Side-chain edits to a minibinder against a bacterial 8-oxo-dGTP diphosphatase

The starting design is a helical minibinder of 72 residues that sits with its first and third helices against a bacterial 8-oxo-dGTP diphosphatase. All structures and binding effects here are computed, and none has been measured.

Target sequence: MIAVTAAVILHDGKVLIAQRALDKKLAGKWEFPGGKIEPGETPEACLIREIQEELGVIIEVERFFTETEYHYDTESIKLLAYIARWIDGDFQLAAHSQIQWVTPSELVGYDFAPADVPIVKKLFLTPFPISIKKPSNH

Starting design: SRYAREMAGYLHLVLNAVLAELEAQGKTYEEKRSLIKARGEEVISQVSDPEARAAMQKVLDFFLEILEFEHN

Residues numbered above 100 are the target's, and all others named here are the binder's. On helix 1, His12 rests against Pro104, Ser105 and Phe124 and hydrogen-bonds to the backbone of the latter two. Asn16 also bonds to the Phe124 backbone. On helix 3, Phe62, Phe63 and Ile66 gather around Phe124, while Phe69 lies along Lys121.

Round 1 changes histidine 12 to tyrosine, which is predicted to weaken binding. The variant has no reliable pose to compare. Possibly the longer phenol side chain fits poorly where histidine bonds to the target's backbone.

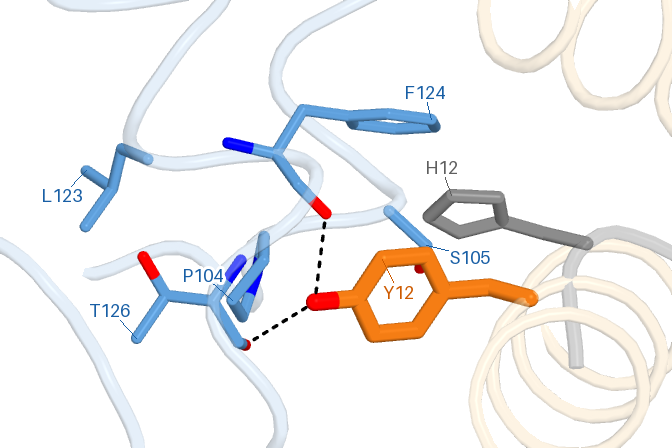
Histidine 12 to tyrosine, with the old side chain gray, the new one orange, and target residues including Pro104, Ser105 and Phe124 blue. Each close-up shows one of several predicted models, with close polar atoms joined by dashes; some don't hold up in repeat predictions, and the text doesn't count them.

Round 2 tries phenylalanine 62 to histidine. Against the starting design, predicted binding is far weaker. The variant cannot be placed with confidence, but a smaller, polar ring is probably a poor partner for the target's hydrophobic Val108 and Phe124.

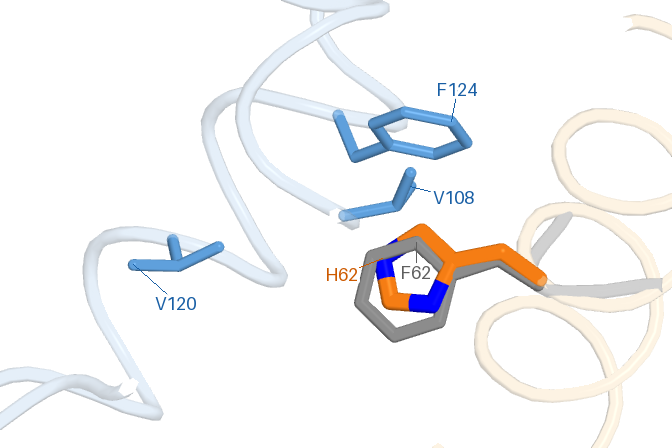
Phenylalanine 62 to histidine, overlaid on the earlier pose beside target Val108, Val120 and Phe124.

Round 3 changes asparagine 16 to glutamine, and this variant is expected to bind more strongly. Glutamine keeps the hydrogen bond to the Phe124 backbone and adds one to that of Thr126, plausibly thanks to its extra methylene. Leu19 now meets Leu125, although His12 loses its bond to Ser105 and Ile66 leaves Phe124. Gln16 is carried forward.

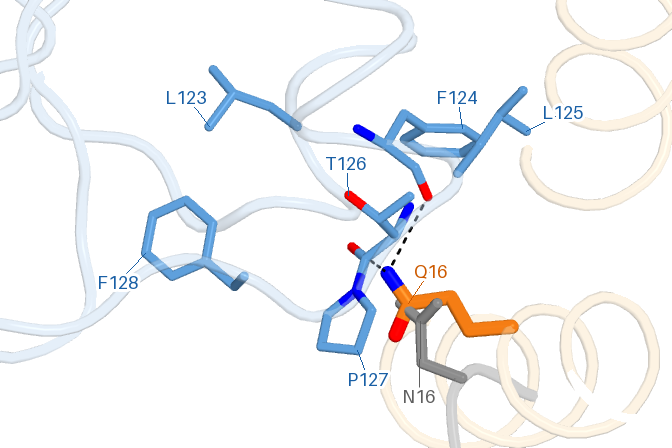
Asparagine 16 to glutamine, beside target Phe124, Leu125, Thr126 and Pro127.

Round 4 introduces phenylalanine 62 to tyrosine and phenylalanine 63 to isoleucine, producing a large gain in modelled binding. Both positions keep their partners: Val108, Val120 and Phe124 for 62, and Phe124 and Leu125 for 63. Elsewhere, Tyr3 and Glu6 pick up the target's tail, from Pro135 to Asn137. The local contacts do not explain the gain, and neither edit can be credited alone. Both are kept.

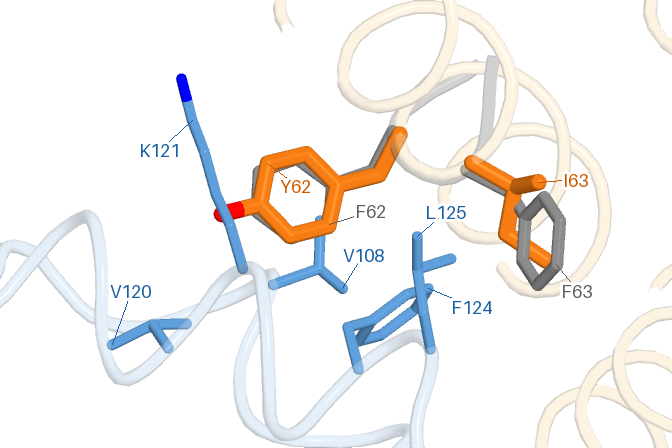
Phenylalanine 62 to tyrosine and phenylalanine 63 to isoleucine, with the old binder overlaid on the new pose near target Val108, Phe124 and Leu125.

Round 5 combines methionine 7 to phenylalanine, valine 59 to tryptophan and phenylalanine 69 to isoleucine. The best design so far is predicted to remain much the better binder. The old residues touch Lys134 and Pro135, Phe124, and Lys121 respectively, while the variant finds no dependable pose. Tryptophan may crowd Phe124, though any of the edits could be responsible.

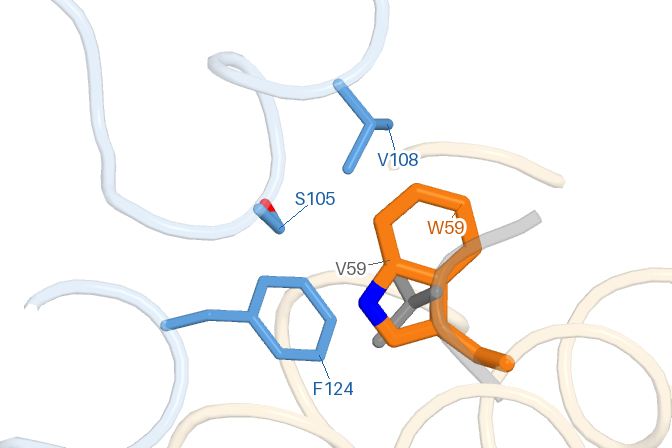
Valine 59 to tryptophan, near target Ser105, Val108 and Phe124.

Round 6 pairs tyrosine 62 to phenylalanine with phenylalanine 69 to aspartate, and is predicted to strengthen binding. Asp69 forms a salt bridge with the positively charged Lys121, where the ring only rested against it. Phe62 keeps the tyrosine's partners and adds Lys121. Either change could help, and both go forward.

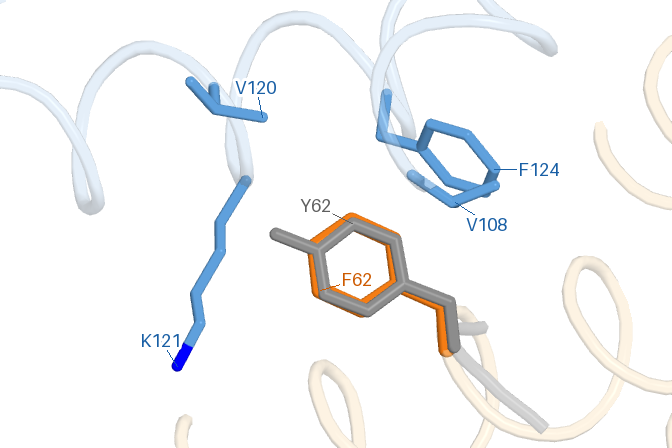
Tyrosine 62 to phenylalanine, among target Val108, Val120, Lys121 and Phe124.

Round 7 tries phenylalanine 62 to tryptophan. Against the best design so far, computed binding is far weaker. The indole reaches Leu107 and retains Val108, Val120 and Phe124, but loses Lys121. This suggests that the larger ring system sits less well in the patch.

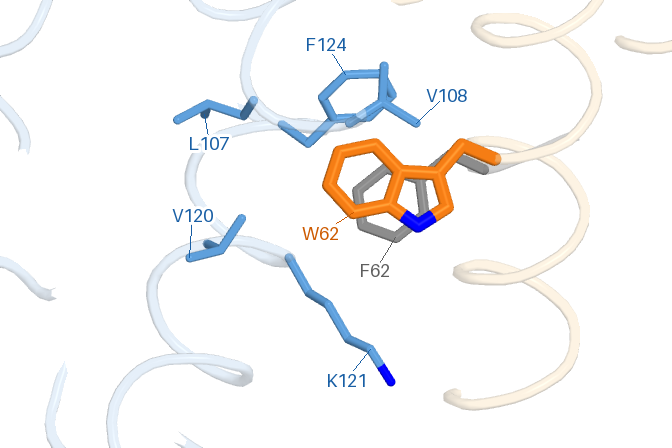
Phenylalanine 62 to tryptophan, among target Leu107, Val108, Val120, Lys121 and Phe124.

Round 8 changes tyrosine 10 to glutamate and glutamine 46 to methionine. The variant is expected to bind more weakly. Tyr10 on helix 1 lies along the target's tail from Ile132 to Pro135, and Gln46 on helix 2 hydrogen-bonds to Lys134. Neither replacement holds a lasting contact, so a looser grip on the tail may be the cost.

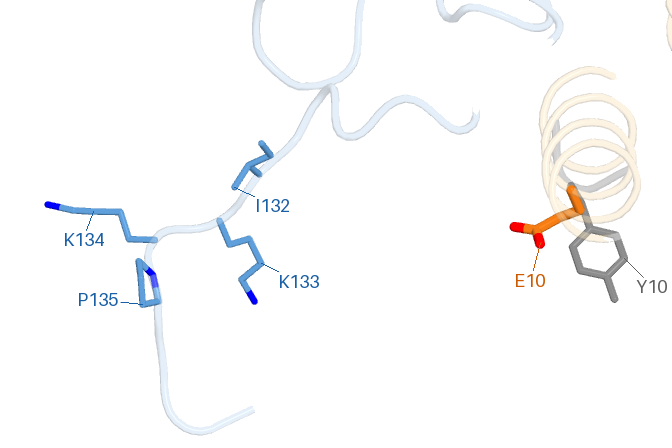
Tyrosine 10 to glutamate, beside target Ile132, Lys133, Lys134 and Pro135.

Round 9 introduces alanine 17 to valine and glutamine 46 to tryptophan, producing a loss in predicted binding. Ala17's faint contact with Ile132 and Gln46's bond to Lys134 both disappear, while Lys58 gains Val108. The missing hydrogen bond is shared with round 8, though neither round isolates it.

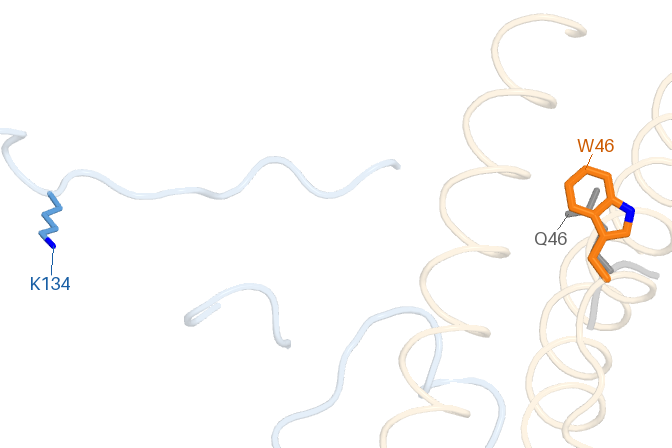
Glutamine 46 to tryptophan, near target Lys134.

Round 10 combines phenylalanine 62 to isoleucine and aspartate 69 to serine. The best design so far is expected to outperform this variant by a wide margin. Ile62 keeps Val108 and Phe124 but loses Val120 and Lys121, and neutral Ser69 only grazes Lys121. New packing of Gln16 on Thr126 and Ala20 on Pro127 apparently cannot replace the ring and salt bridge.

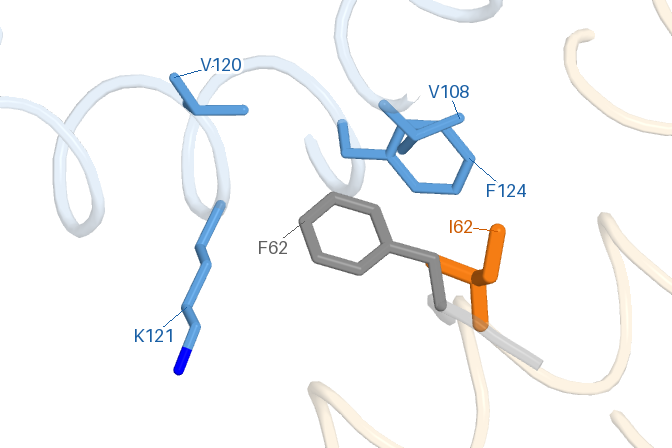
Phenylalanine 62 to isoleucine, among target Val108, Val120, Lys121 and Phe124.

Round 11 pairs histidine 12 to serine with alanine 17 to isoleucine, and is predicted to weaken binding greatly. Ser12 still bonds to the Ser105 backbone but gives up Pro104 and Phe124. Ile17 settles against Ile132, yet Val59 and Phe62 leave Phe124, and Leu19 leaves Leu125. The centre of the interface seems to loosen, perhaps for lack of the histidine ring.

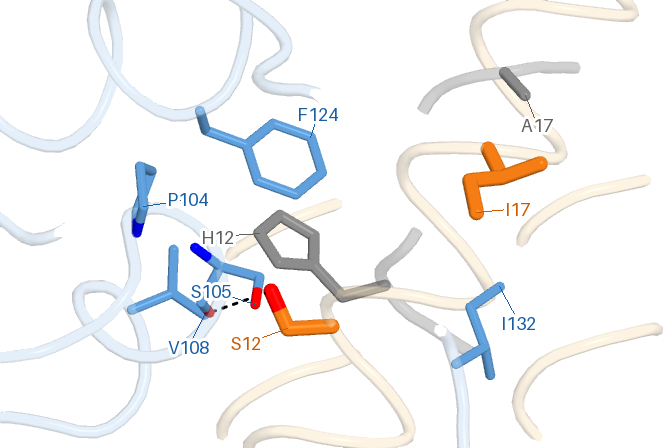
Histidine 12 to serine and alanine 17 to isoleucine, with target Pro104, Ser105, Phe124 and Ile132.

Round 12 tries leucine 13 to phenylalanine with phenylalanine 62 to isoleucine. Against the best design so far, modelled binding is far weaker. Position 13 trades Ile130 for Ile132, Val59 loses Phe124, and Ile62 again misses Val120 and Lys121. The repeat points toward isoleucine covering this patch less well than a flat ring.

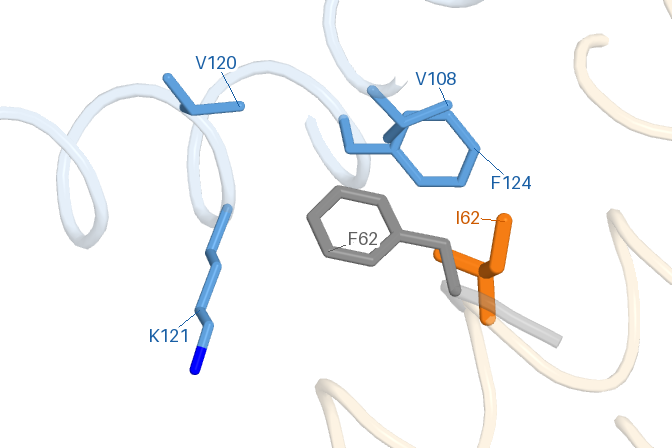
Phenylalanine 62 to isoleucine, facing target Val108, Val120, Lys121 and Phe124.

Round 13 changes methionine 7 to glutamine, isoleucine 63 to phenylalanine and isoleucine 66 to alanine. This variant is expected to bind more strongly. Gln7 lets go of Pro135, Phe63 keeps Phe124 and Leu125, and Ala66 retains Lys121 and Leu125 but not Phe124. Asp69 now also packs against Lys121, and Glu70 meets Leu125. Alanine may make room for the neighbouring ring and let helix 3 settle closer, but the effects are not separated. All three edits are kept.

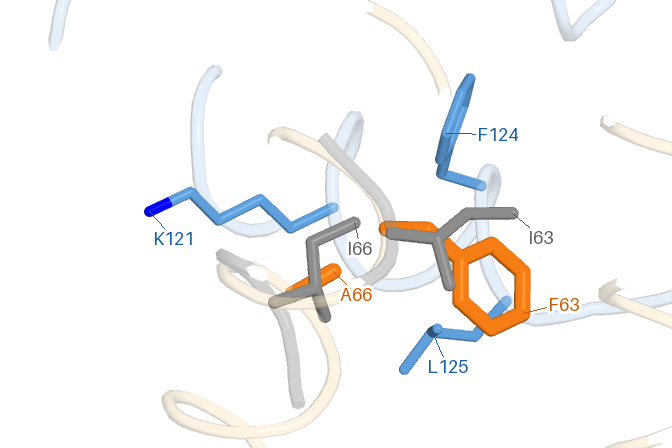
Isoleucine 66 to alanine and isoleucine 63 to phenylalanine, beside target Lys121, Phe124 and Leu125.

Round 14 introduces phenylalanine 63 to histidine, producing a large loss in computed binding. Histidine still touches Phe124 and Leu125, while His12 loses its bond to Ser105. Burying a polar ring against these nonpolar side chains is probably costly, even with the same neighbours.

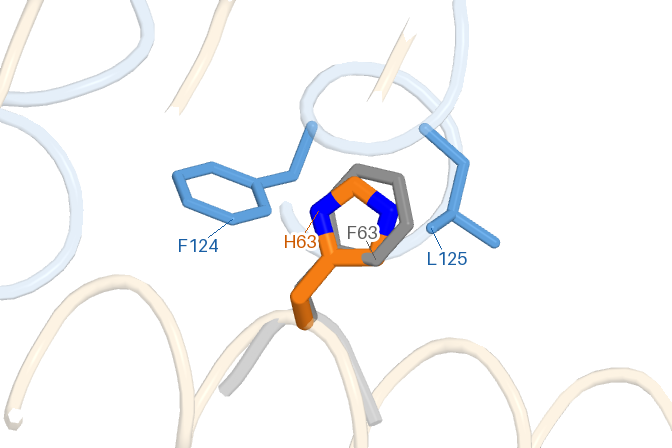
Phenylalanine 63 to histidine, against target Phe124 and Leu125.

Round 15 combines tyrosine 3 to glutamate and glutamate 70 to histidine. The variant is predicted to roughly match the best design so far, and is not adopted. Position 3 has no lasting contact either way, and His70 rests on Leu125 as glutamate does. Asp69 loses its salt bridge to Lys121, which suggests that the bridge is dispensable here or its loss is offset.

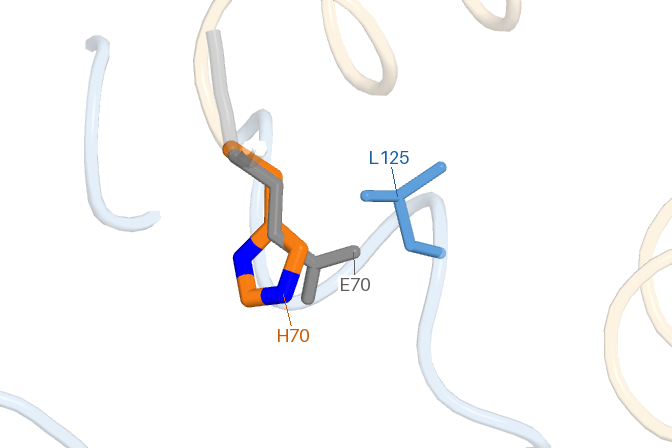
Glutamate 70 to histidine, beside target Leu125.

Round 16 changes leucine 13 to methionine, which is predicted to leave binding about the same. In this design neither side chain consistently meets the target, and a new contact between Glu65 and Lys121 brings no evident benefit. Leu13 stays.

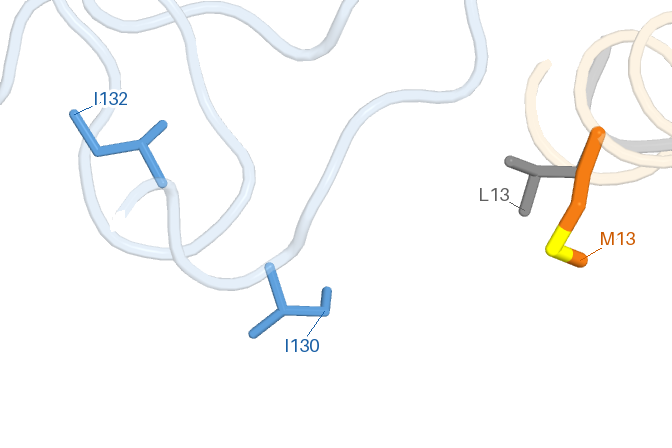
Leucine 13 to methionine, near target Ile130 and Ile132.

Round 17 tries histidine 12 to tyrosine, glutamine 16 to asparagine and valine 59 to isoleucine. Against the best design so far, predicted binding is weaker. Ile59 adds contact with Ser105 and Val108, but Tyr12 lacks the backbone bond to Ser105, and Asn16 loses both the Thr126 bond and Pro127. Rounds 1 and 3 suggest that the helix 1 edits contribute to the loss.

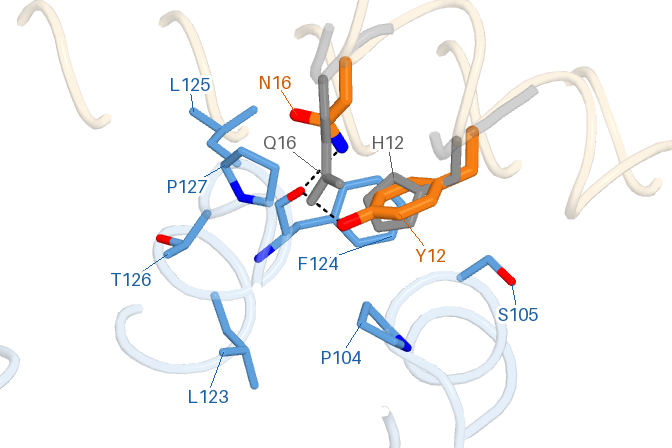
Histidine 12 to tyrosine and glutamine 16 to asparagine, beside target Ser105, Phe124, Thr126 and Pro127.

The best design overall comes from round 13. It has a confidently modelled interface and is predicted to bind far better than the start. Its net edits are methionine 7 to glutamine, asparagine 16 to glutamine, isoleucine 66 to alanine and phenylalanine 69 to aspartate.

Final design: SRYAREQAGYLHLVLQAVLAELEAQGKTYEEKRSLIKARGEEVISQVSDPEARAAMQKVLDFFLEALEDEHN

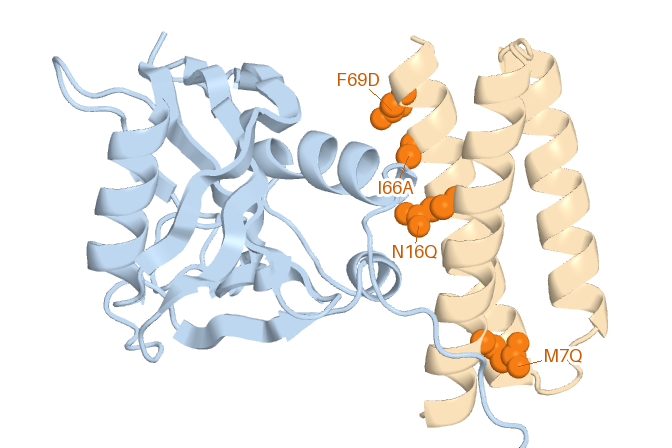
The final complex, with the target pale blue, the binder pale orange, and side chains that differ from the start as orange spheres.

The predictions favor a binder that surrounds the target's Phe124, with backbone hydrogen bonds from helix 1 and hydrophobic packing from helix 3. On helix 1 they favor His12 for Ser105 and Phe124, and Gln16 for its reach to Thr126. On helix 3 they favor phenylalanine at 62 over Val108 and Val120, with tyrosine also accommodated, and nonpolar phenylalanine or isoleucine at 63. Small Ala66 and acidic Asp69 near Lys121 are favored too, though only as parts of combined edits. Positions 3, 13 and 70 appear more tolerant.

The predictions argue against histidine at 62 or 63, tryptophan at 62 and tyrosine at 12. With less certainty, since other edits came along, they also argue against isoleucine at 62, serine at 12, tryptophan at 59 and giving up Gln46.